The target was a LUD domain-containing protein from Mortierellaceae.

Target sequence: MSIPQNTNLKETHAELTKSDEKVQSLASSHYSKPASAERINAAKAALEANGFKVYVVNTRADAFEAVKNLIPAGKSINNAHSTTLEEIGFITYIKGETPWKNVHGDILAEKDPVKQAELRRIAGSTVDYYLTSVASITETGHLAHGDLSGSKVGGVAFGSANVIVVAGSNKIVKDELEAWKRQEEYALPLESARVRIAYGLPASAITHYEVIRKANPFNANRIQVIIVNEALGY

Starting nanobody, numbered sequentially along the chain: QVQLVESGGGLVQAGGSLRLSCAASGSILDIDAEGWYRQAPGKQRELVAAIYEEFGTKYADSVKGRFTLSRDNAKNTVYLQMNSLKPEDTAVYYCNVYALKKYWGQGTQVTVSS

Here is the predicted structure of the unmutated complex.
């Protein structure tokens, strides 16, 4: 089976840093570079020691296959906006026929804006499988991500029955202090560049910042992490 | 290169209706935003309505209740249904898509006579 080609693959960081003067200096940031095998293995071991279910795959194509294998047919799905999910081809795939109930698509199809907002808040946060990326994976085995609207944090923290995290090895950082630094100094400025173009907003913001430090031992495997041996997203 | 093509503009009397269509000449992947802007002579281009991937559908205050934005996923086409048209709706209407970069149509004229 072939994965749909995404013309935006591996160009989002480069395109934003080229087209937005406020983030031009981030073109050479070390946060954009993949991690060594040693750092990937350290992050995996630390996440497993904290009770997370972890998969390491070599390519974005393998990441896409791993996501498909983790979601049973008939289950409902929703996703955060994620350049990582776009770059593995997942977002393009779910716009066609899939074996899942695509709640994100149902929300966008609702023509009544009051009903649409309610669906986004309620149905969008309580799916069988919520798919996202993170801003950082720490070598101490923690997941860190930021949110503007709060909708991602709500689905990830509790509302969704299962969470699948997909992250390129460029997201691996030393610890929680560096995770915050990566979020504030690298991810947020790049996200601000995207929203200036996409939505006409002057900047994004970190209204919610979540650090997930351990898996819940009474609901093991709820959060499953796929680390990809490529640079993905930002 | 992908082009956006608007259709459905024209001359209409106040109180009338028009339906604008926007179709892409090829595939645009990973759309973050799509919708319509308008520009009247001597004025800045302004948002009319957009579907945002993250935030849903939004309308300018001046068109709420009169205009409806919709998408036909099978045809990959975005429509703007404009009802109860007023002379101040007279403008060139532009289709716009953002998917990493912005795509603009060439515009379609809407003229509302009193």
């Amino acid at each position: 089976m072939s994965i749909p080609q995404n013309t935006n693959l591996k160009e989002t960081h480069a395109e934003l840093t080229k087209s937005d003067e406020k983030v031009q200096s981030l073109a050479s940031s070390h946060y954009s570079k993949p991690a060594s095998a040693e750092r990937i293995n350290a992050a995996k071991a630390a996440l497993e020691a904290n009770g997370f279910k972890v998969y390491v795959v070599n390519t974005r194509a393998d990441a896409f296959e791993a996501v498909k294998n983790l979601i049973p047919a008939g289950k409902s799905i929703n996703n955060a906006h994620s350049t990582t999910l776009e770059e593995i081809g997942f977002i393009t795939y779910i716009k066609g026929e899939t074996p899942w109930k695509n709640v994100h698509g149902d929300i966008l199809a609702e023509k009544d804006p009051v009903k649409q907002a309610e669906l986004r808040r309620i149905a969008g946060s309580t799916v069988d499988y919520y798919l996202t990326s993170v801003a950082s994976i720490t070598e101490t085995g923690h997941l860190a991500h930021g949110d503007l609207s709060g909708s991602k944090v709500g689905g990830v923290a509790f509302g969704s029955a299962n969470v699948i995290v997909v992250a390129g090895s460029n997201k691996i950082v030393k610890d929680e202090l560096e995770a915050w630094k990566r979020q504030e100094e690298y991810a947020l400025p790049l996200e601000s560049a995207r929203v200036r173009i996409a939505y006409g907003l002057p900047a994004s913001a970190i209204t919610h910042y979540e650090v997930i430090r351990k898996a819940n031992p009474f609901n093991a495997n709820r959060i499953q992490v796929i680390i990809v041996n490529e640079a993905l997203g930002y | 290169q992908v082009q956006l093509v608007e259709s459905g503009g024209g001359l209409v009397q106040a109180g009338g209706s028009l339906r604008l269509s926007c179709a892409a000449s090829g595939s645009i992947l990973d759309i973050d935003a799509e919708g319509w802007y308008r520009q009247a002579p001597g004025k800045q281009r302004e948002l009319v309505a957009a579907i945002y991937e993250e935030f849903g559908t939004k309308y300018a205050d001046s068109v709420k209740g009169r205009f409806t934005l919709s998408r036909d996923n099978a045809k990959n086409t975005v429509y703007l249904q404009m009802n109860s048209l007023k002379p101040e709706d007279t403008a060139v209407y532009y289709c716009n898509v953002y998917a990493l970069k912005k795509y603009w149509g060439q515009g379609t004229q809407v003229t509302v006579s009193s």

All structures and outcomes here are computed predictions, and none has been tested experimentally.

## Trial 1: G56R

Introducing G56R gave a large decline in predicted binding. In the binder's CDR2, G56 had only grazed target L108 and Q116, and with arginine there the binder could not be placed reliably. The site may lack room for a long side chain. The starting design remained the incumbent.

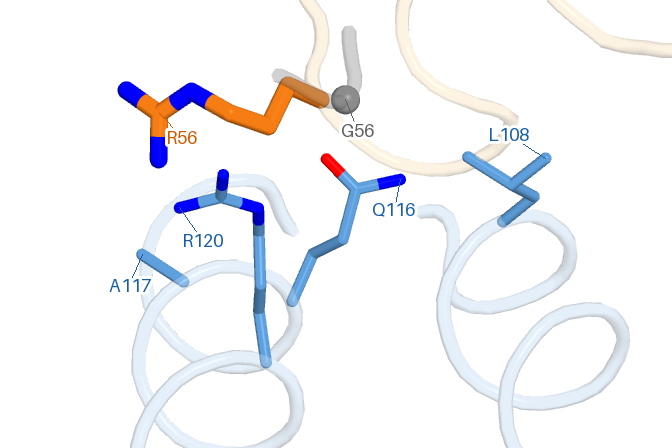
G56R laid onto the earlier pose, with the old side chain gray, the new one orange, and target L108, Q116, A117 and R120 blue. These views use one predicted model apiece and draw its polar contacts as dashes; only those that persist from model to model count as bonds in the text.

## Trial 2: L29G and L100R

The binder was altered by L29G and L100R, and its modelled grip tightened greatly. In CDR1, position 29 traded packing against target N6 for a backbone hydrogen bond to target K95. In CDR3, position 100 kept target T12, left E15 and formed a salt bridge with E86. The pose shifted too, easing the proximity of two negative charges, binder D32 and target E86. Neither substitution could be credited alone, and both entered the incumbent.

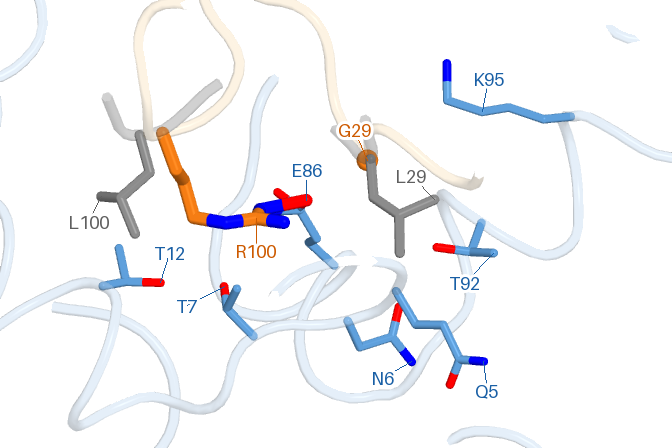
L29G and L100R with target N6, T12, E86 and K95.

## Trial 3: G26K

With G26K, the predicted complex seemed about as tightly bound. Neither residue made a lasting target contact from this CDR1 position. The pose moved, and binder R100 lost its salt bridge to target E86 while gaining a backbone hydrogen bond with target H13. Such exchanges may have cancelled out. The incumbent stayed.

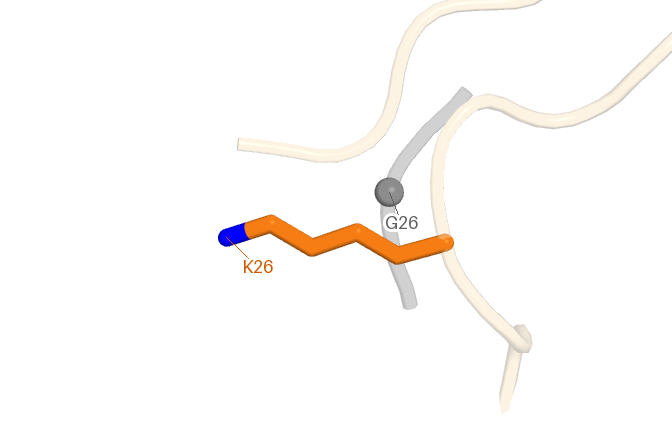
G26K, with no target residue near enough to draw.

## Trial 4: G56L

With G56L applied, predicted binding was sharply reduced. The glycine had lain just within reach of target Q116 and R120, and leucine left no dependable binding mode. Since charged and hydrophobic replacements fared alike, the likely need was for glycine's small size or backbone freedom. G56 was kept.

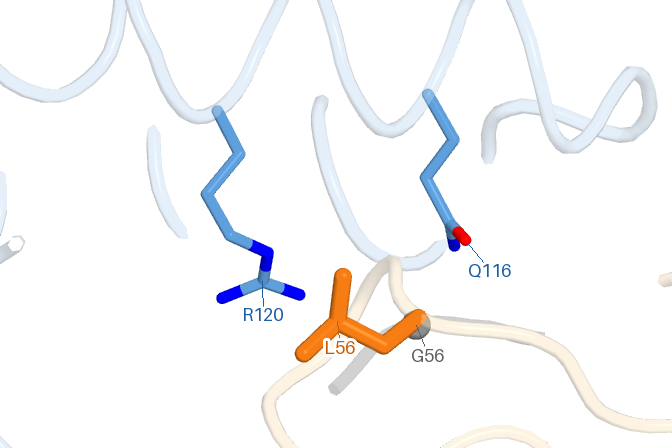
G56L laid onto the earlier pose, with target Q116 and R120.

## Trial 5: E53D

Introducing E53D brought an improvement in computed binding. The shorter CDR2 acid stopped packing against target H81 but kept its hydrogen bond to H104 and its backbone bond to R120. Binder D30 also switched hydrogen-bond partners, from target E86 to S82. Aspartate perhaps made the same polar contacts with less flexibility to lose. E53D joined the incumbent.

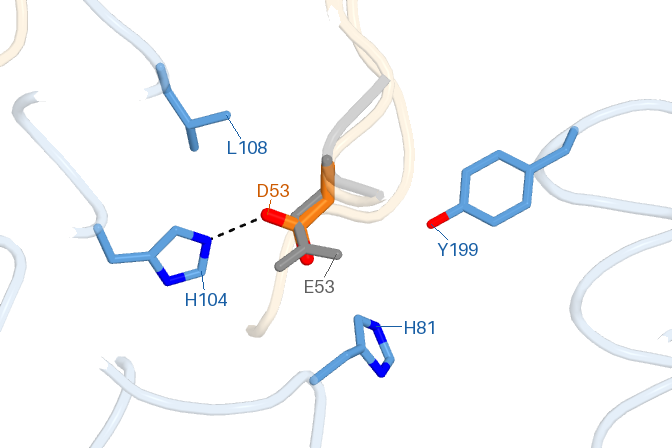
E53D with target H81, H104, L108 and Y199.

## Trial 6: I51V

The binder was altered by I51V, which loosened its predicted grip. Both CDR2 residues only brushed target L108 and Q116, and binder R45 even gained a contact with target I3. The contacts did not explain the decline, and I51 stayed.

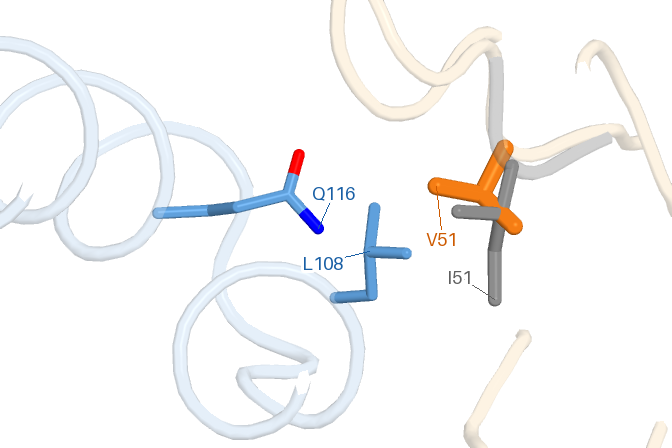
I51V with target L108 and Q116.

## Trial 7: G29D and G56Y

With G29D and G56Y, the modelled complex seemed far more loosely bound. Binder G29 had sat at the edge of target E86, I91 and K95, and G56 beside target Q116 and R120. The variant had no trustworthy placement. Earlier trials suggested that replacing G56 could suffice, leaving the effect of G29D unknown. Both were dropped.

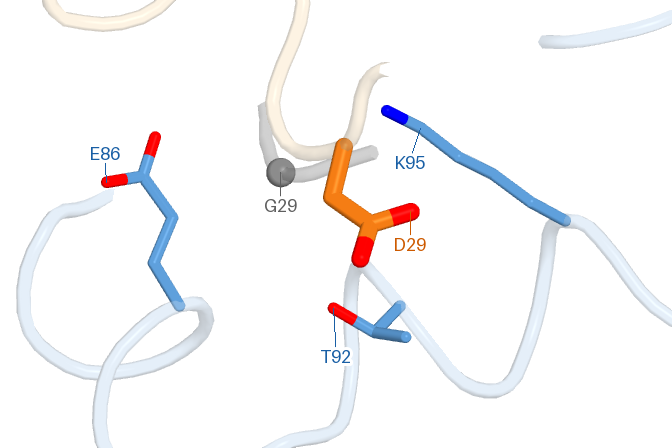
G29D with target E86, T92 and K95.

## Trial 8: G29H and E54K

With G29H and E54K applied, expected binding was greatly reduced. Binder G29 had made only glancing contacts, but E54 in CDR2 had formed a salt bridge with target R194 and a hydrogen bond to Y199. Lysine might repel that arginine, although the variant gave no reliable structure and histidine could also have contributed. The incumbent stood.

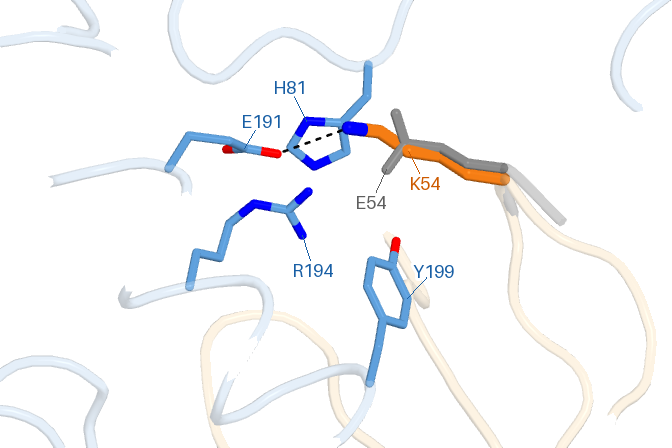
E54K with target H81, E191, R194 and Y199.

## Trial 9: S27P and Y52N

Introducing S27P and Y52N produced a steep decline in predicted binding. CDR1 position 27 lost a faint contact with target T92, while CDR2 position 52 still lay against target Y199. These small changes hardly accounted for the drop. Lost aromatic surface or a proline-constrained loop might have mattered, and neither substitution was kept.

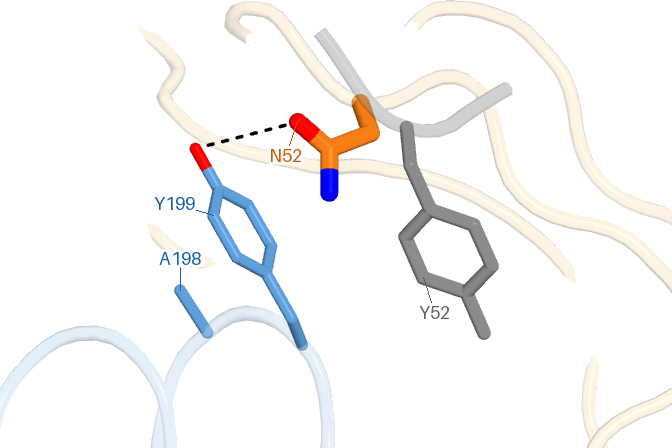
Y52N with target A198 and Y199.

## Trial 10: Y98R and Y103L

The binder's CDR3 was altered by Y98R and Y103L, and its computed grip loosened. Y98 had hydrogen-bonded to target H13 and rested against L16, I197 and A198. Arginine kept only the A198 packing and bonded to the I197 backbone, while position 103 lost a light touch on target L9. A ring may suit this largely nonpolar patch better, though the pair did not isolate that. The incumbent was unchanged.

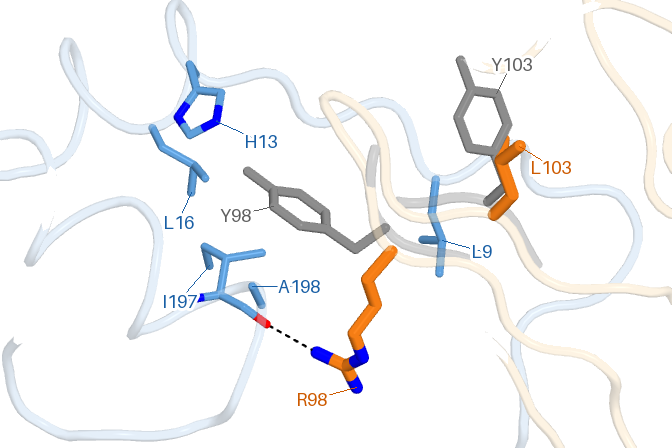
Y98R and Y103L with target L9, H13, L16, I197 and A198.

## Trial 11: D30L and T57I

With D30L and T57I, the predicted complex seemed more tightly bound. In CDR1, L30 nestled against target H81, S82, E86 and I91, with a backbone hydrogen bond to E86. In CDR2, position 57 exchanged hydrogen bonds to target Q116 for packing against K111, P113 and Q116. Removing an acid beside target E86, adding nonpolar contact, or both could explain the gain. The pair entered the incumbent.

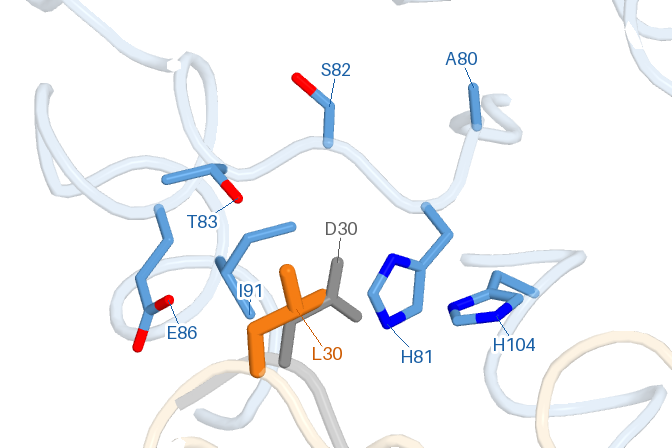
D30L with target H81, S82, E86 and I91.

## Trial 12: L30R and I57T

With L30R and I57T applied, modelled binding was reduced. R30 added hydrogen bonds to target H81, S82 and T83 but brought a positive charge near target R194. T57 recovered its bonds to target Q116 at the cost of the isoleucine's packing. The added hydrogen bonds apparently did not offset the repulsion or lost packing, and the incumbent held.

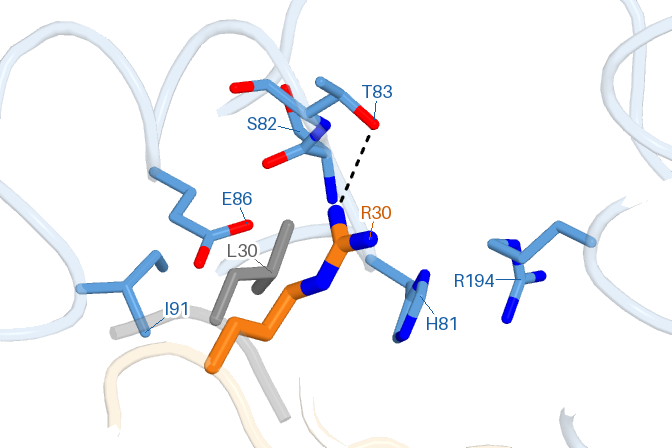
L30R with target H81, S82, T83, E86 and R194.

## Trial 13: K101R

Introducing K101R gave no real shift in predicted binding. Both basic side chains leaned on target T12 from CDR3, so arginine seemed to offer nothing new. K101 stayed.

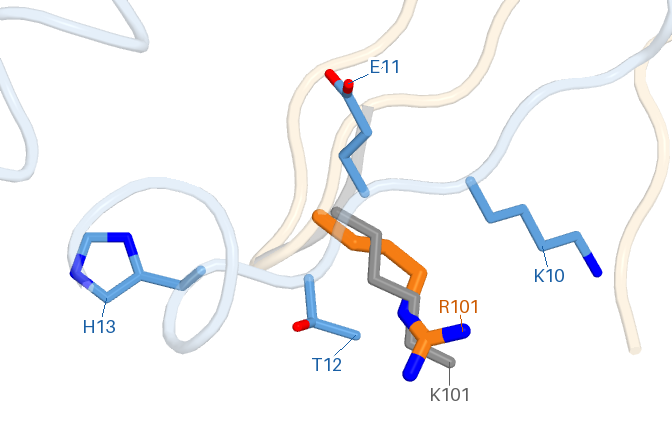
K101R with target K10, E11, T12 and H13.

## Trial 14: K101E

The binder was altered by K101E, and its predicted grip stayed much as it was. Glutamate kept the contact with target T12 and added a salt bridge to K10. Binder W104 gained hydrogen bonds to target L9 and E11, but binder Y98 and R100 lost theirs to target H13. The trade looked roughly even and was not carried forward.

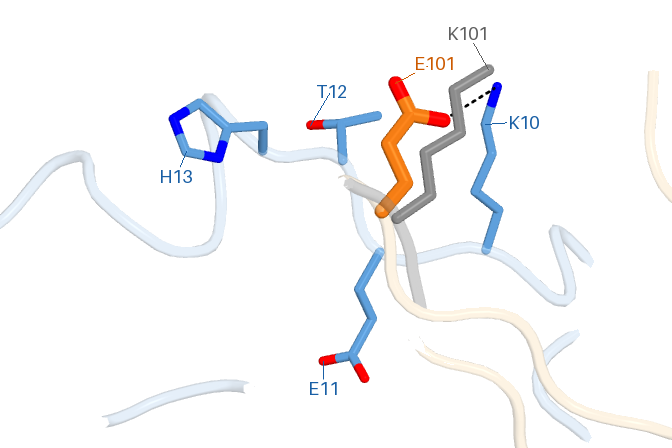
K101E with target K10, E11, T12 and H13.

## Trial 15: S27H and D32L

With S27H and D32L, the computed complex seemed much more loosely bound. In CDR1, position 27 lost only its marginal contact with target T92. Position 32 kept some packing but gave up a hydrogen bond to target H81 and a salt bridge to R194. That made D32L the likelier cause, though it was not tested alone. Neither was adopted.

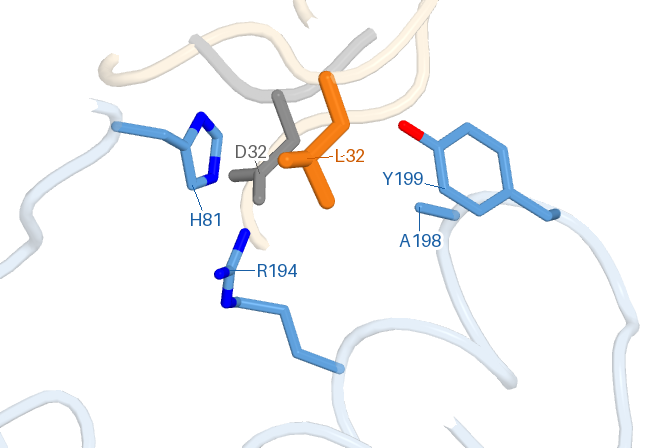
D32L with target H81, R194, A198 and Y199.

## Trial 16: E54L

With E54L applied, predicted binding was reduced. Leucine still lay against target Y199 and bonded to it through the backbone, but the salt bridge to target R194 was gone, as were the CDR3 bonds to target H13. The acid was presumably worth having even close to the negative target E191. E54 stayed.

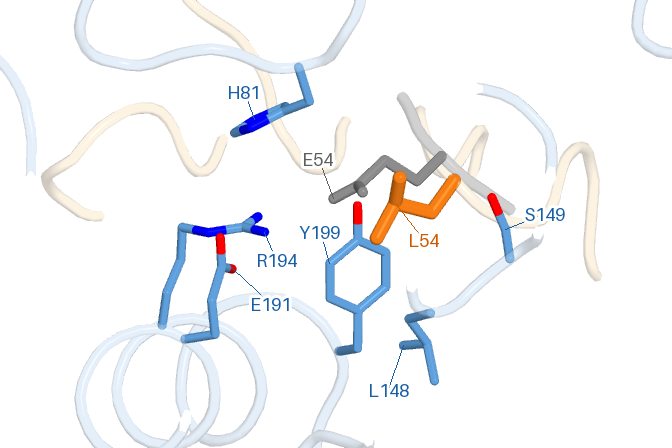
E54L with target H81, E191, R194 and Y199.

## The best design and what the predictions favored

The best design was the incumbent from trial 11, carrying L29G, D30L, E53D, T57I and L100R. It was predicted to bind far better than the start.

Final sequence: QVQLVESGGGLVQAGGSLRLSCAASGSIGLIDAEGWYRQAPGKQRELVAAIYDEFGIKYADSVKGRFTLSRDNAKNTVYLQMNSLKPEDTAVYYCNVYARKKYWGQGTQVTVSS

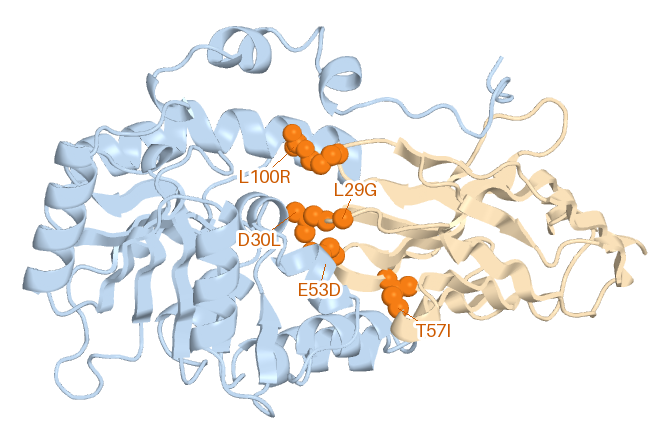
The whole final complex, with the target pale blue, the binder pale orange and side chains that differ from the start as orange spheres.

The predictions favored acids at binder positions 32 and 54 to pair with target R194, and a short acid at 53 facing target H104. Around these, the binder's aromatic Y52 and F55 covered target Y199, while its Y98 met target H13, I197 and A198. Aliphatic side chains at 30 and 57 were favored as a pair, near target I91 and P113 respectively. G29 and R100 were also favored together, although both held the target through backbone bonds in the final model.

Binder positions 26 and 101 tolerated the charges tried, without benefit. The predictions argued most consistently against bulk at binder G56. They also disfavored shortening I51 or removing the acid at 54 and, on the weaker evidence of paired substitutions, replacing D32, Y52 or Y98 or placing a positive charge near target R194.